Scientist: A tryptophan on one of the target's helices stands out at this site, with a binder phenylalanine resting against it. The target is a DUF6980 family protein from Nocardia cyriacigeorgica, possibly just one domain, and the binder is an antibody Fv.

Target: MSKLPHGCEDMSVAVTSEDFPIEYDKQFREYGLRILDGGSSILTISFCPFCGAPLPESKRDAWFDALDALGLEPGDPDIPDDMLTDAWWAGEESGPA

Starting design: VH: EVQLVESGGGLVQPGGSLRLSCATSGFTFSILGMSWVRQPPGKALEWLGFIRDEDDGGTTEYSASVKGRFSISRDNSQSILYLQMNTLRAEDSATYYCARSLFKDDVLDYWGQGTSVTVSS VL: DIVMTQSPSSLAVSAGEKVTMSCKSSQSLLNSDNVRNDTAWYQQKPGQSPKLLIYWGTRRLSGVPDRFTGSGSGTDFTLTINGVQAEDLAVYYCKQQSGPSTFGGGTKLELK

Structure prediction before any mutation:
């Protein structure tokens, strides 16, 4: 189980609770609010609603850059499993937010 | 290679029940969301619902047309997705597809070949 | 539910021609990041299951030929095939995932 990149205790509880519509996407290191309309939409947030601190920067652009460096595109069956989890970036440790 | 194989389709009487299975391989099943989509003969595709990945609690959402009658579940240890269909009606006759979400946003990159369901007296 | 309206319902073209088809949504599909659009294009050849071609409005999936181009933003989206080939004969569907997913009615592409 990977560590959460933001150390706020209230946020850590919220992202693991089914009662809160706050989600953490470990592949891209993104926090968001679930839109409760029966769909899958997420409103990405930049600040913690509990402590007010800026959240860590998204890894989404870096993920696509990493695929480009490997010569792969999303949906390619050759994409390493590590890139489908937080393993591809977690070795950097949480950087400055 | 990613594979999705639906099974369990067939002929069923109105008011009956049927459980479809989608056996998956070639990827880590538990970390991705999955959807069910159907297509009546000669008609457009219709999204039925999805189930989120394990990290998001495996929660489900359904289209209004099937909510309360259909139930999506997953067995992450066996990499199988299920669709339980209850109180079947003639308008539920269709080819049923399972599909994998590319990310968390219900973009469906791999689809099975489908299994046929016919609801008829 | 968000309504996806595709046009035309069908069209016939000669091989090598440029094809454009439209998808309009009843509300904006621009993601909260102001970059991605929550829509995708799918191709379904006769007797086959659908295949993803374009996601987030404009991105091609791995293995999709560059003659396929997705464009548009907000409520108006276009799929373009620049130089249609025989294997492109299919029904094309757009789908939104901004709310509970909905498909358009499809555009059937035929050869003359």
């Amino acid at each position: 189980m990977s560590k959460l990149p933001h150390g706020c205790e209230d946020m850590s509880v919220a992202v693991t609770s089914e009662d809160f519509p706050i989600e953490y996407d470990k592949q891209f290191r993104e926090y968001g609010l679930r839109i409760l309309d029966g769909g899958s939409s997420i409103l990405t947030i930049s600040f913690c609603p509990f402590c007010g601190a800026p959240l860590p920067e998204s890894k989404r652009d870096a993920w696509f850059d990493a695929l480009d460096a490997l010569g792969l595109e999303p949906g390619d069956p050759d994409i390493p499993d590590d890139m489908l989890t937080d393993a591809w970036w977690a070795g950097e440790e949480s950087g400055p937010a | 290679e990613v594979q999705l194989v639906e099974s369990g389709g067939g002929l069923v009487q109105p008011g009956g029940s049927l459980r479809l299975s989608c056996a998956t391989s070639g990827f880590t099943f538990s970390i991705l969301g999955m959807s069910w989509v159907r297509q009546p003969p000669g008609k457009a595709l219709e999204w039925l619902g999805f189930i989120r990945d394990e990290d998001d609690g495996g929660t489900t959402e359904y289209s209004a047309s099937v909510k309360g009658r259909f139930s999506i579940s997953r067995d992450n240890s066996q990499s199988i997705l299920y669709l339980q269909m209850n109180t079947l009606r003639a308008e539920d006759s269709a080819t049923y597809y399972c599909a994998r979400s590319l990310f968390k946003d219900d973009v469906l990159d791999y689809w099975g070949q489908g299994t046929s369901v016919t609801v008829s007296s | 539910d968000i309504v996806m309206t595709q046009s035309p319902s069908s069209l016939a073209v000669s091989a090598g021609e440029k094809v454009t088809m439209s998808c309009k949504s009843s509300q904006s599909l621009l993601n909260s990041d102001n970059v991605r659009n929550d829509t995708a294009w799918y191709q379904q050849k006769p007797g086959q299951s659908p295949k993803l071609l374009i996601y987030w409005g404009t991105r091609r999936l791995s293995g999709v030929p560059d003659r396929f181009t997705g464009s548009g933003s907000g409520t108006d989206f276009t799929l373009t095939i620049n130089g249609v080939q025989a294997e492109d004969l299919a029904v094309y569907y757009c789908k939104q995932q901004s709310g509970p997913s909905t498909f358009g009615g499809g555009t059937k592409l035929e050869l003359k």

Colleague: That is Trp63, met by VH Phe103. Numbering runs sequentially along each chain, and residues without VH or VL belong to the target. All structures and binding changes here are computed, not measured.

Scientist: Does VH Leu102 to Phe make a better or worse predicted binder?

Colleague: A worse one. In CDR-H3, the leucine lies against Pro74, whereas the phenylalanine cannot be placed with confidence. The ring may fit poorly, but that is uncertain.

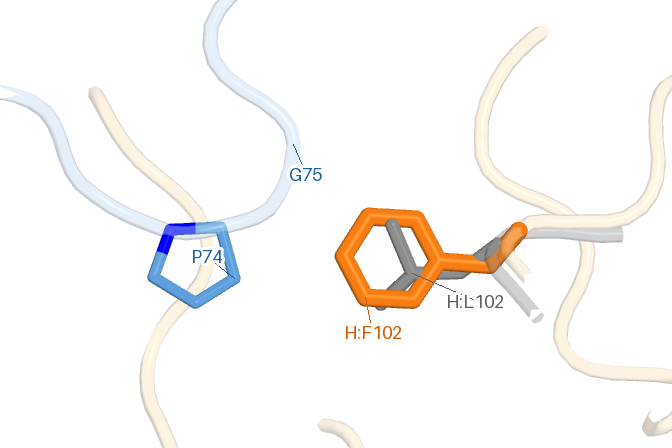
VH Leu102 to Phe near Pro74 and Gly75, with the old side chain gray, the new one orange and target residues blue. In every panel, a dashed line is a polar contact in that particular model; the discussion ignores those that don't recur across predictions.

Scientist: Is the predicted effect of VL Asp38 to Phe with VL Leu61 to Phe positive, negative or null?

Colleague: Positive, and this design becomes the current lead. Both original residues only graze the target. Now VL Phe38 in CDR-L1 sits against Ser41, and VL Phe61 in CDR-L2 covers Gly75. CDR-L1 also gains a hydrogen bond to Thr44 and salt bridges to Arg60 and Glu30. Broad rings may suit these small loop residues, though neither change can be credited alone.

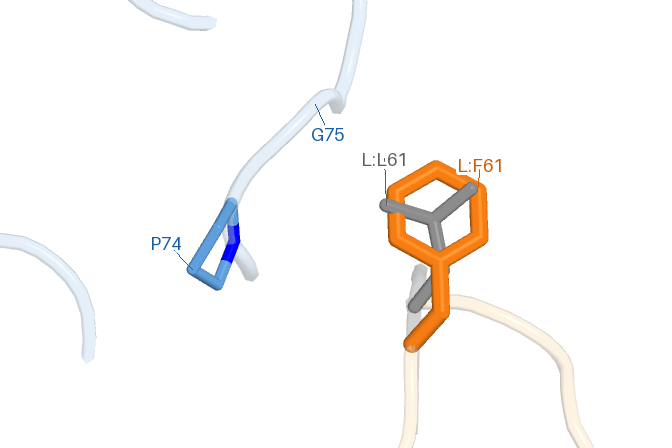
VL Leu61 to Phe near Pro74 and Gly75.

Scientist: Is the VH Leu32 to Arg design expected to bind worse?

Colleague: No, better, so it takes over as the current lead. This CDR-H1 position goes from no consistent contact to brushing Leu84. VH Phe103 gains Phe64, while VL Tyr55 leaves Pro74. The arginine's own contact explains little, so the benefit may be indirect.

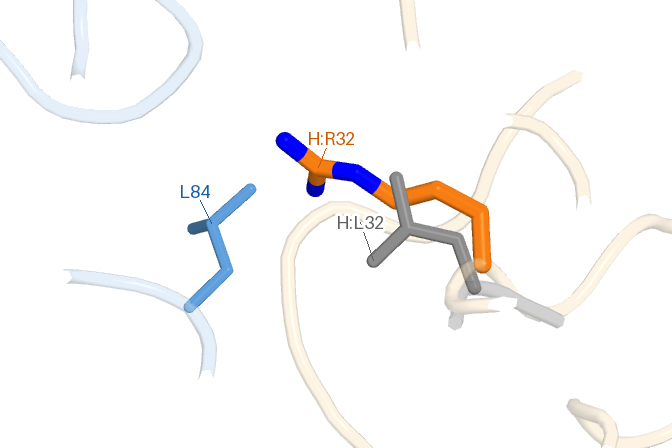
VH Leu32 to Arg near Leu84.

Scientist: Is predicted binding diminished by VH Phe50 to Tyr with VL Phe61 to Trp?

Colleague: Yes, diminished. In CDR-H2, the phenylalanine lies across Gly39 and Ser40. Tyrosine keeps Ser40 and hydrogen-bonds to the Gly39 backbone, but VH Arg52 loses its own bond there, so the two may compete. The tryptophan extends from Gly75 onto Pro74. Either change could be responsible.

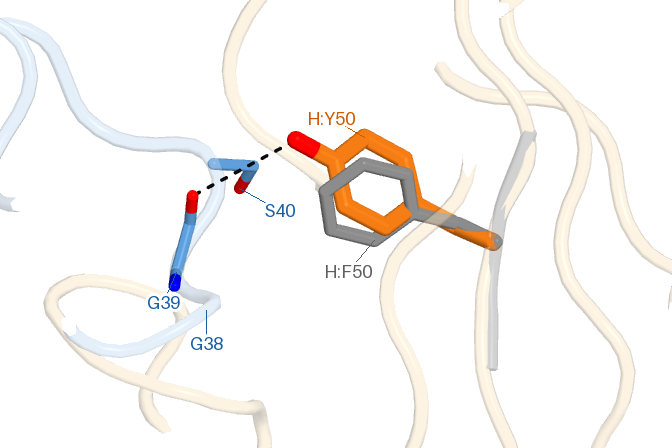
VH Phe50 to Tyr near Gly38, Gly39 and Ser40.

Scientist: True or false: VL Ser98 to Ala weakens predicted binding.

Colleague: False; it barely shifts, and the current lead stays. This CDR-L3 residue bonds to Ser41 through its backbone, which alanine does too, so the hydroxyl seems dispensable. VL Gln97 loses a bond to Ser40 without evident cost.

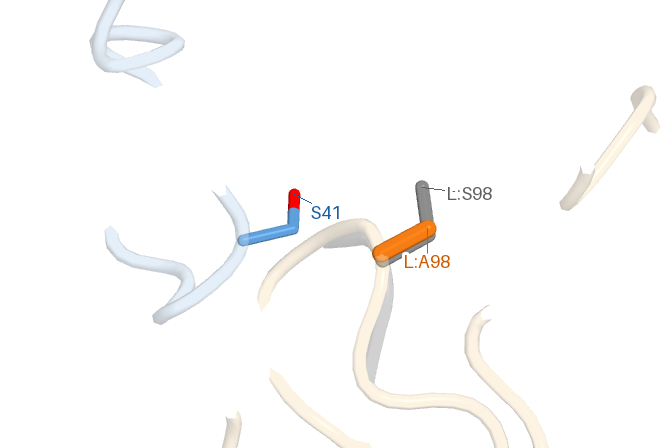
VL Ser98 to Ala near Ser41.

Scientist: Would VL Ser98 to Tyr give a better or worse binder?

Colleague: A better one, by prediction, and it is now the current lead. Tyrosine retains the backbone bond and reaches Ile35 and Leu43, probably covering hydrophobic surface that serine and alanine are too short to reach. VL Asn31 also settles against Leu43, and the VL Asp33 backbone bonds to Thr44.

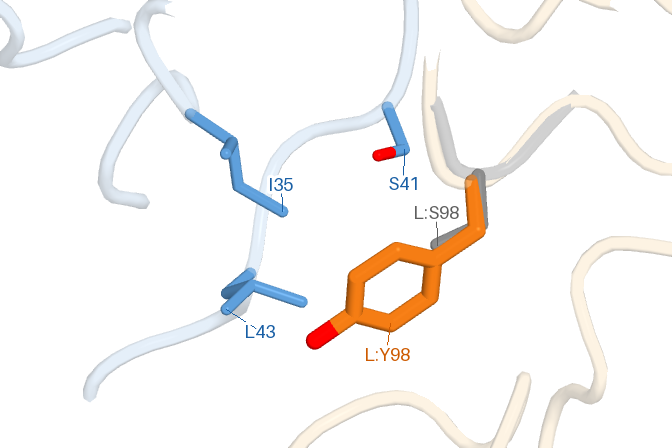
VL Ser98 to Tyr near Ile35, Ser41 and Leu43.

Scientist: What is the modelled effect of VL Asp33 to Glu on affinity?

Colleague: Negative. The aspartate in CDR-L1 has a salt bridge to Arg60 and that bond to Thr44. Glutamate gives up both, instead leaning on Thr44 and bonding to Ser46. VL Ser32 also loses its Thr44 bonds, although neighbors form others. The charge is unchanged, so the extra length probably upsets the loop's fit.

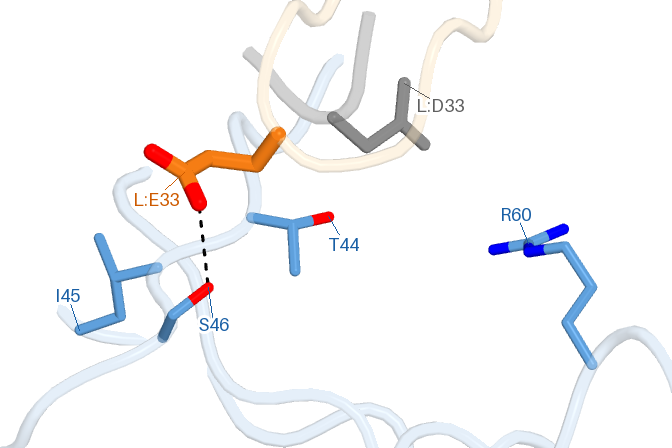
VL Asp33 to Glu near Thr44, Ile45, Ser46 and Arg60.

Scientist: Should we expect VL Ser62 to Arg to bind worse?

Colleague: No, about equally, and it is not carried forward. Serine in CDR-L2 touches Glu73. Arginine adds Gly75 and a salt bridge to Asp76, but VH Arg100 loses its bond to the Gly75 backbone. The gain and loss may cancel.

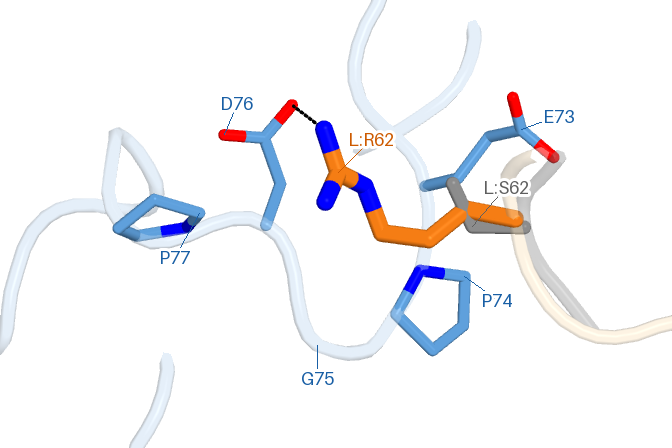
VL Ser62 to Arg beside the loop from Glu73 to Pro77.

Scientist: Does VH Arg52 to Lys with VH Lys104 to Arg diminish predicted binding?

Colleague: It does. VH Lys52 gains a salt bridge to Glu23 and remains near the like-charged Arg34, but loses the arginine's packing there and its bond to Gly39. In CDR-H3, VH Arg104 keeps the Asp25 contact and adds Glu23, Tyr24, Ser40 and Ile42. CDR-L1 meanwhile loses contacts with Leu43 and Thr44. The losses may outweigh the new salt bridges, though the two changes cannot be separated.

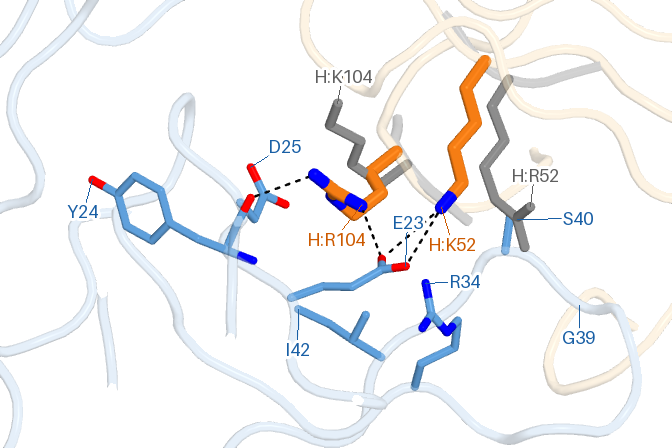
VH Arg52 to Lys and VH Lys104 to Arg near Glu23, Tyr24, Asp25, Arg34, Gly39, Ser40 and Ile42.

Scientist: True or false: VH Gly26 to Trp makes a weaker predicted binder.

Colleague: False; it stays comparable, and the glycine remains. Both residues merely skim Pro77, so this CDR-H1 position seems too peripheral for bulk to matter.

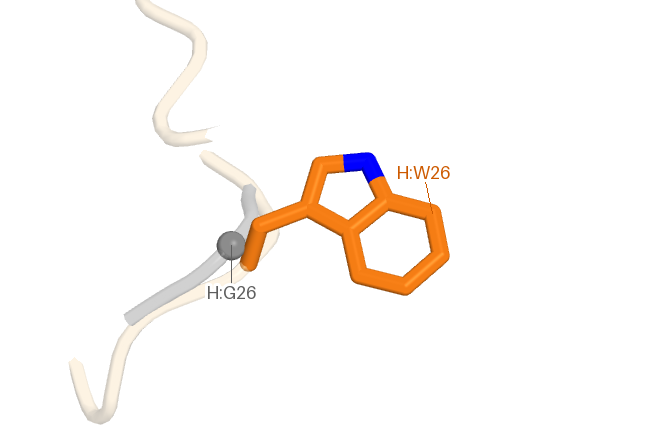
VH Gly26 to Trp, with no target residue close enough to draw.

Scientist: Is the binder expected to be better or worse with VL Tyr98 to Asn?

Colleague: Worse. Asparagine keeps the backbone bond to Ser41 and adds one from its side chain, but no longer reaches Ile35 or Leu43. VL Asn31 also leaves Leu43, and the bonds around Thr44 rearrange. An extra hydrogen bond apparently cannot replace the ring's hydrophobic contact.

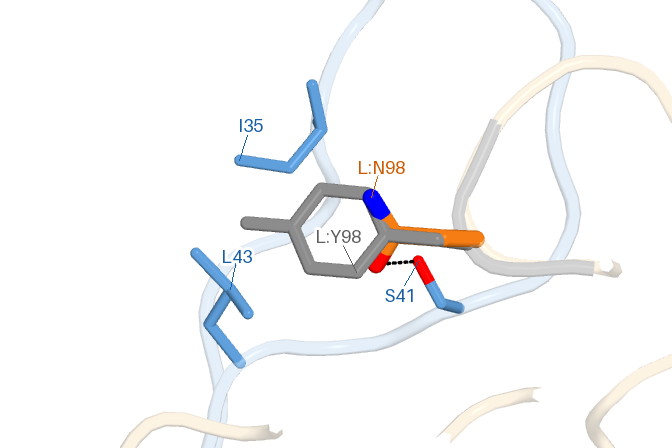
VL Tyr98 to Asn near Ile35, Ser41 and Leu43.

Scientist: Is the computed effect of VL Pro100 to Gly positive, negative or null?

Colleague: Negative. Proline in CDR-L3 rests on Asp37 and Gly38. Glycine trades that for backbone hydrogen bonds with Asp37, and CDR-L1 loses contacts with Leu43 and Thr44. Proline's packing and rigidity may both help.

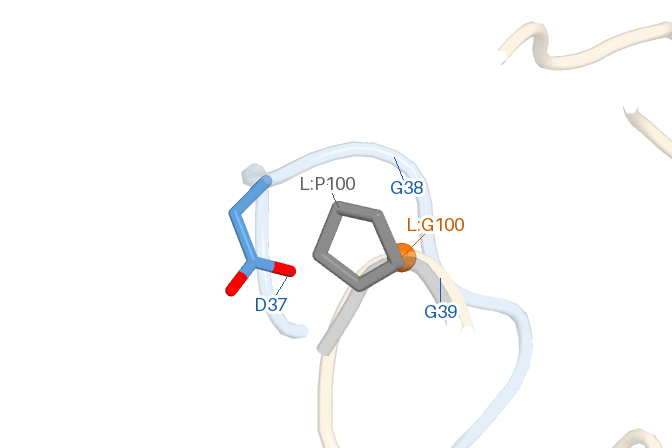
VL Pro100 to Gly near Asp37, Gly38 and Gly39.

Scientist: Is the VL Ser32 to Gly design predicted to bind worse?

Colleague: Yes, worse. This CDR-L1 serine hydrogen-bonds to both the backbone and side chain of Thr44, while glycine hardly reaches it. VL Asn31 gains a Thr44 bond but leaves Leu43, and VL Asp33 loses its Thr44 bond. The serine probably helps anchor the loop to the target's strand.

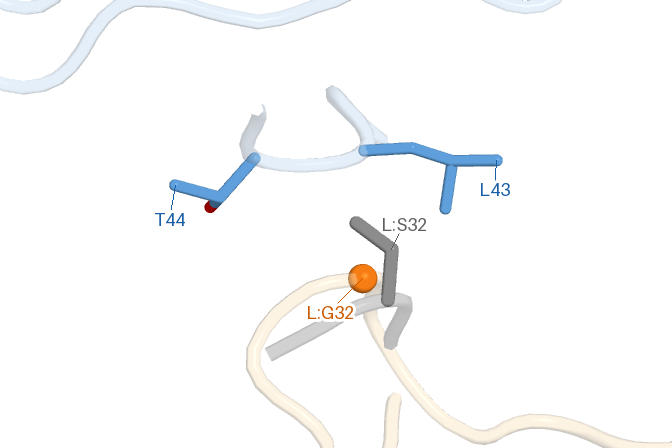
VL Ser32 to Gly near Leu43 and Thr44.

Scientist: Is modelled binding diminished by VH Gly26 to Thr?

Colleague: No, it is about the same, so the current lead stands. Threonine only brushes Pro77, as glycine and tryptophan do. A few contacts shift elsewhere, with no clear net effect.

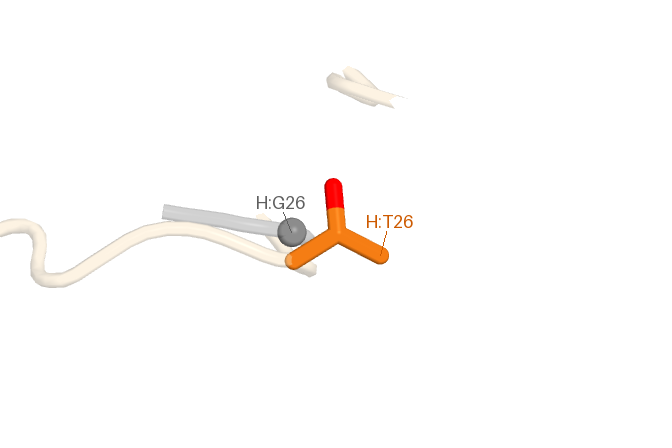
VH Gly26 to Thr, with no target residue near enough to show.

Scientist: True or false: VL Gly99 to Lys weakens predicted binding.

Colleague: True, and by a large margin. The glycine in CDR-L3 lightly touches Asp37, Gly39 and Ser40. Lysine reaches Ile35 and forms a salt bridge with Asp37, but VL Tyr98 loses its bond to Ser41, and CDR-L1 loses contacts with Leu43 and Thr44. Glycine may permit a close approach or backbone shape that lysine disrupts.

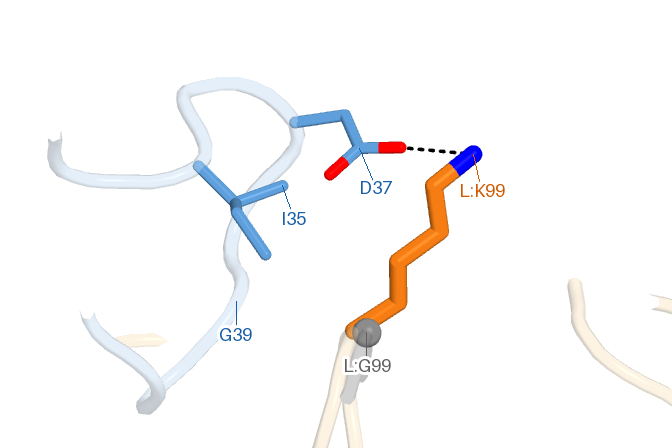
VL Gly99 to Lys near Ile35, Asp37 and Gly39.

Scientist: Which design is best overall?

Colleague: The one carrying VH Leu32 to Arg, VL Asp38 to Phe, VL Leu61 to Phe and VL Ser98 to Tyr. It is predicted to bind far better than the start, with moderate confidence in the modelled interface.

Final design: VH: EVQLVESGGGLVQPGGSLRLSCATSGFTFSIRGMSWVRQPPGKALEWLGFIRDEDDGGTTEYSASVKGRFSISRDNSQSILYLQMNTLRAEDSATYYCARSLFKDDVLDYWGQGTSVTVSS VL: DIVMTQSPSSLAVSAGEKVTMSCKSSQSLLNSDNVRNFTAWYQQKPGQSPKLLIYWGTRRFSGVPDRFTGSGSGTDFTLTINGVQAEDLAVYYCKQQYGPSTFGGGTKLELK

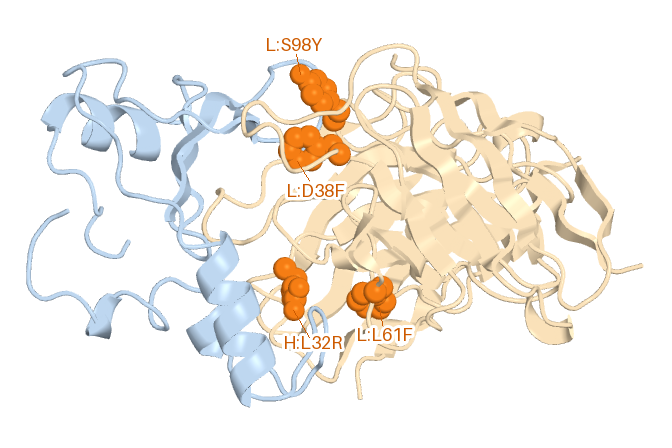
The whole final complex, with the target pale blue, the binder pale orange and side chains that differ from the start as orange spheres.

Scientist: What does this target want from a binder?

Colleague: The predictions favor an aromatic ring at VL 98 over Ile35 and Leu43, with the short polar VL Ser32 and VL Asp33 engaging Thr44 and Arg60. Beside the loop from Asp37 to Ser41, they favor keeping VL Gly99 and VL Pro100, and, less certainly, VH Phe50 and VH Arg52. Phenylalanines at VL 38 and VL 61 help as a pair, and arginine is preferred to leucine at VH 32 for unclear reasons.

On the aromatic patch of Phe28, Trp63 and Phe64, the model relies on VH Phe103 and VL Trp56, though neither is varied. VH Leu102 suits Pro74, while VH 26 and VL 62 offer no gain with the changes tried. The predictions argue against enlarging VH Leu102, VL Asp33 or VL Gly99, and against adding salt bridges or hydrogen bonds at the expense of existing packing and backbone contacts.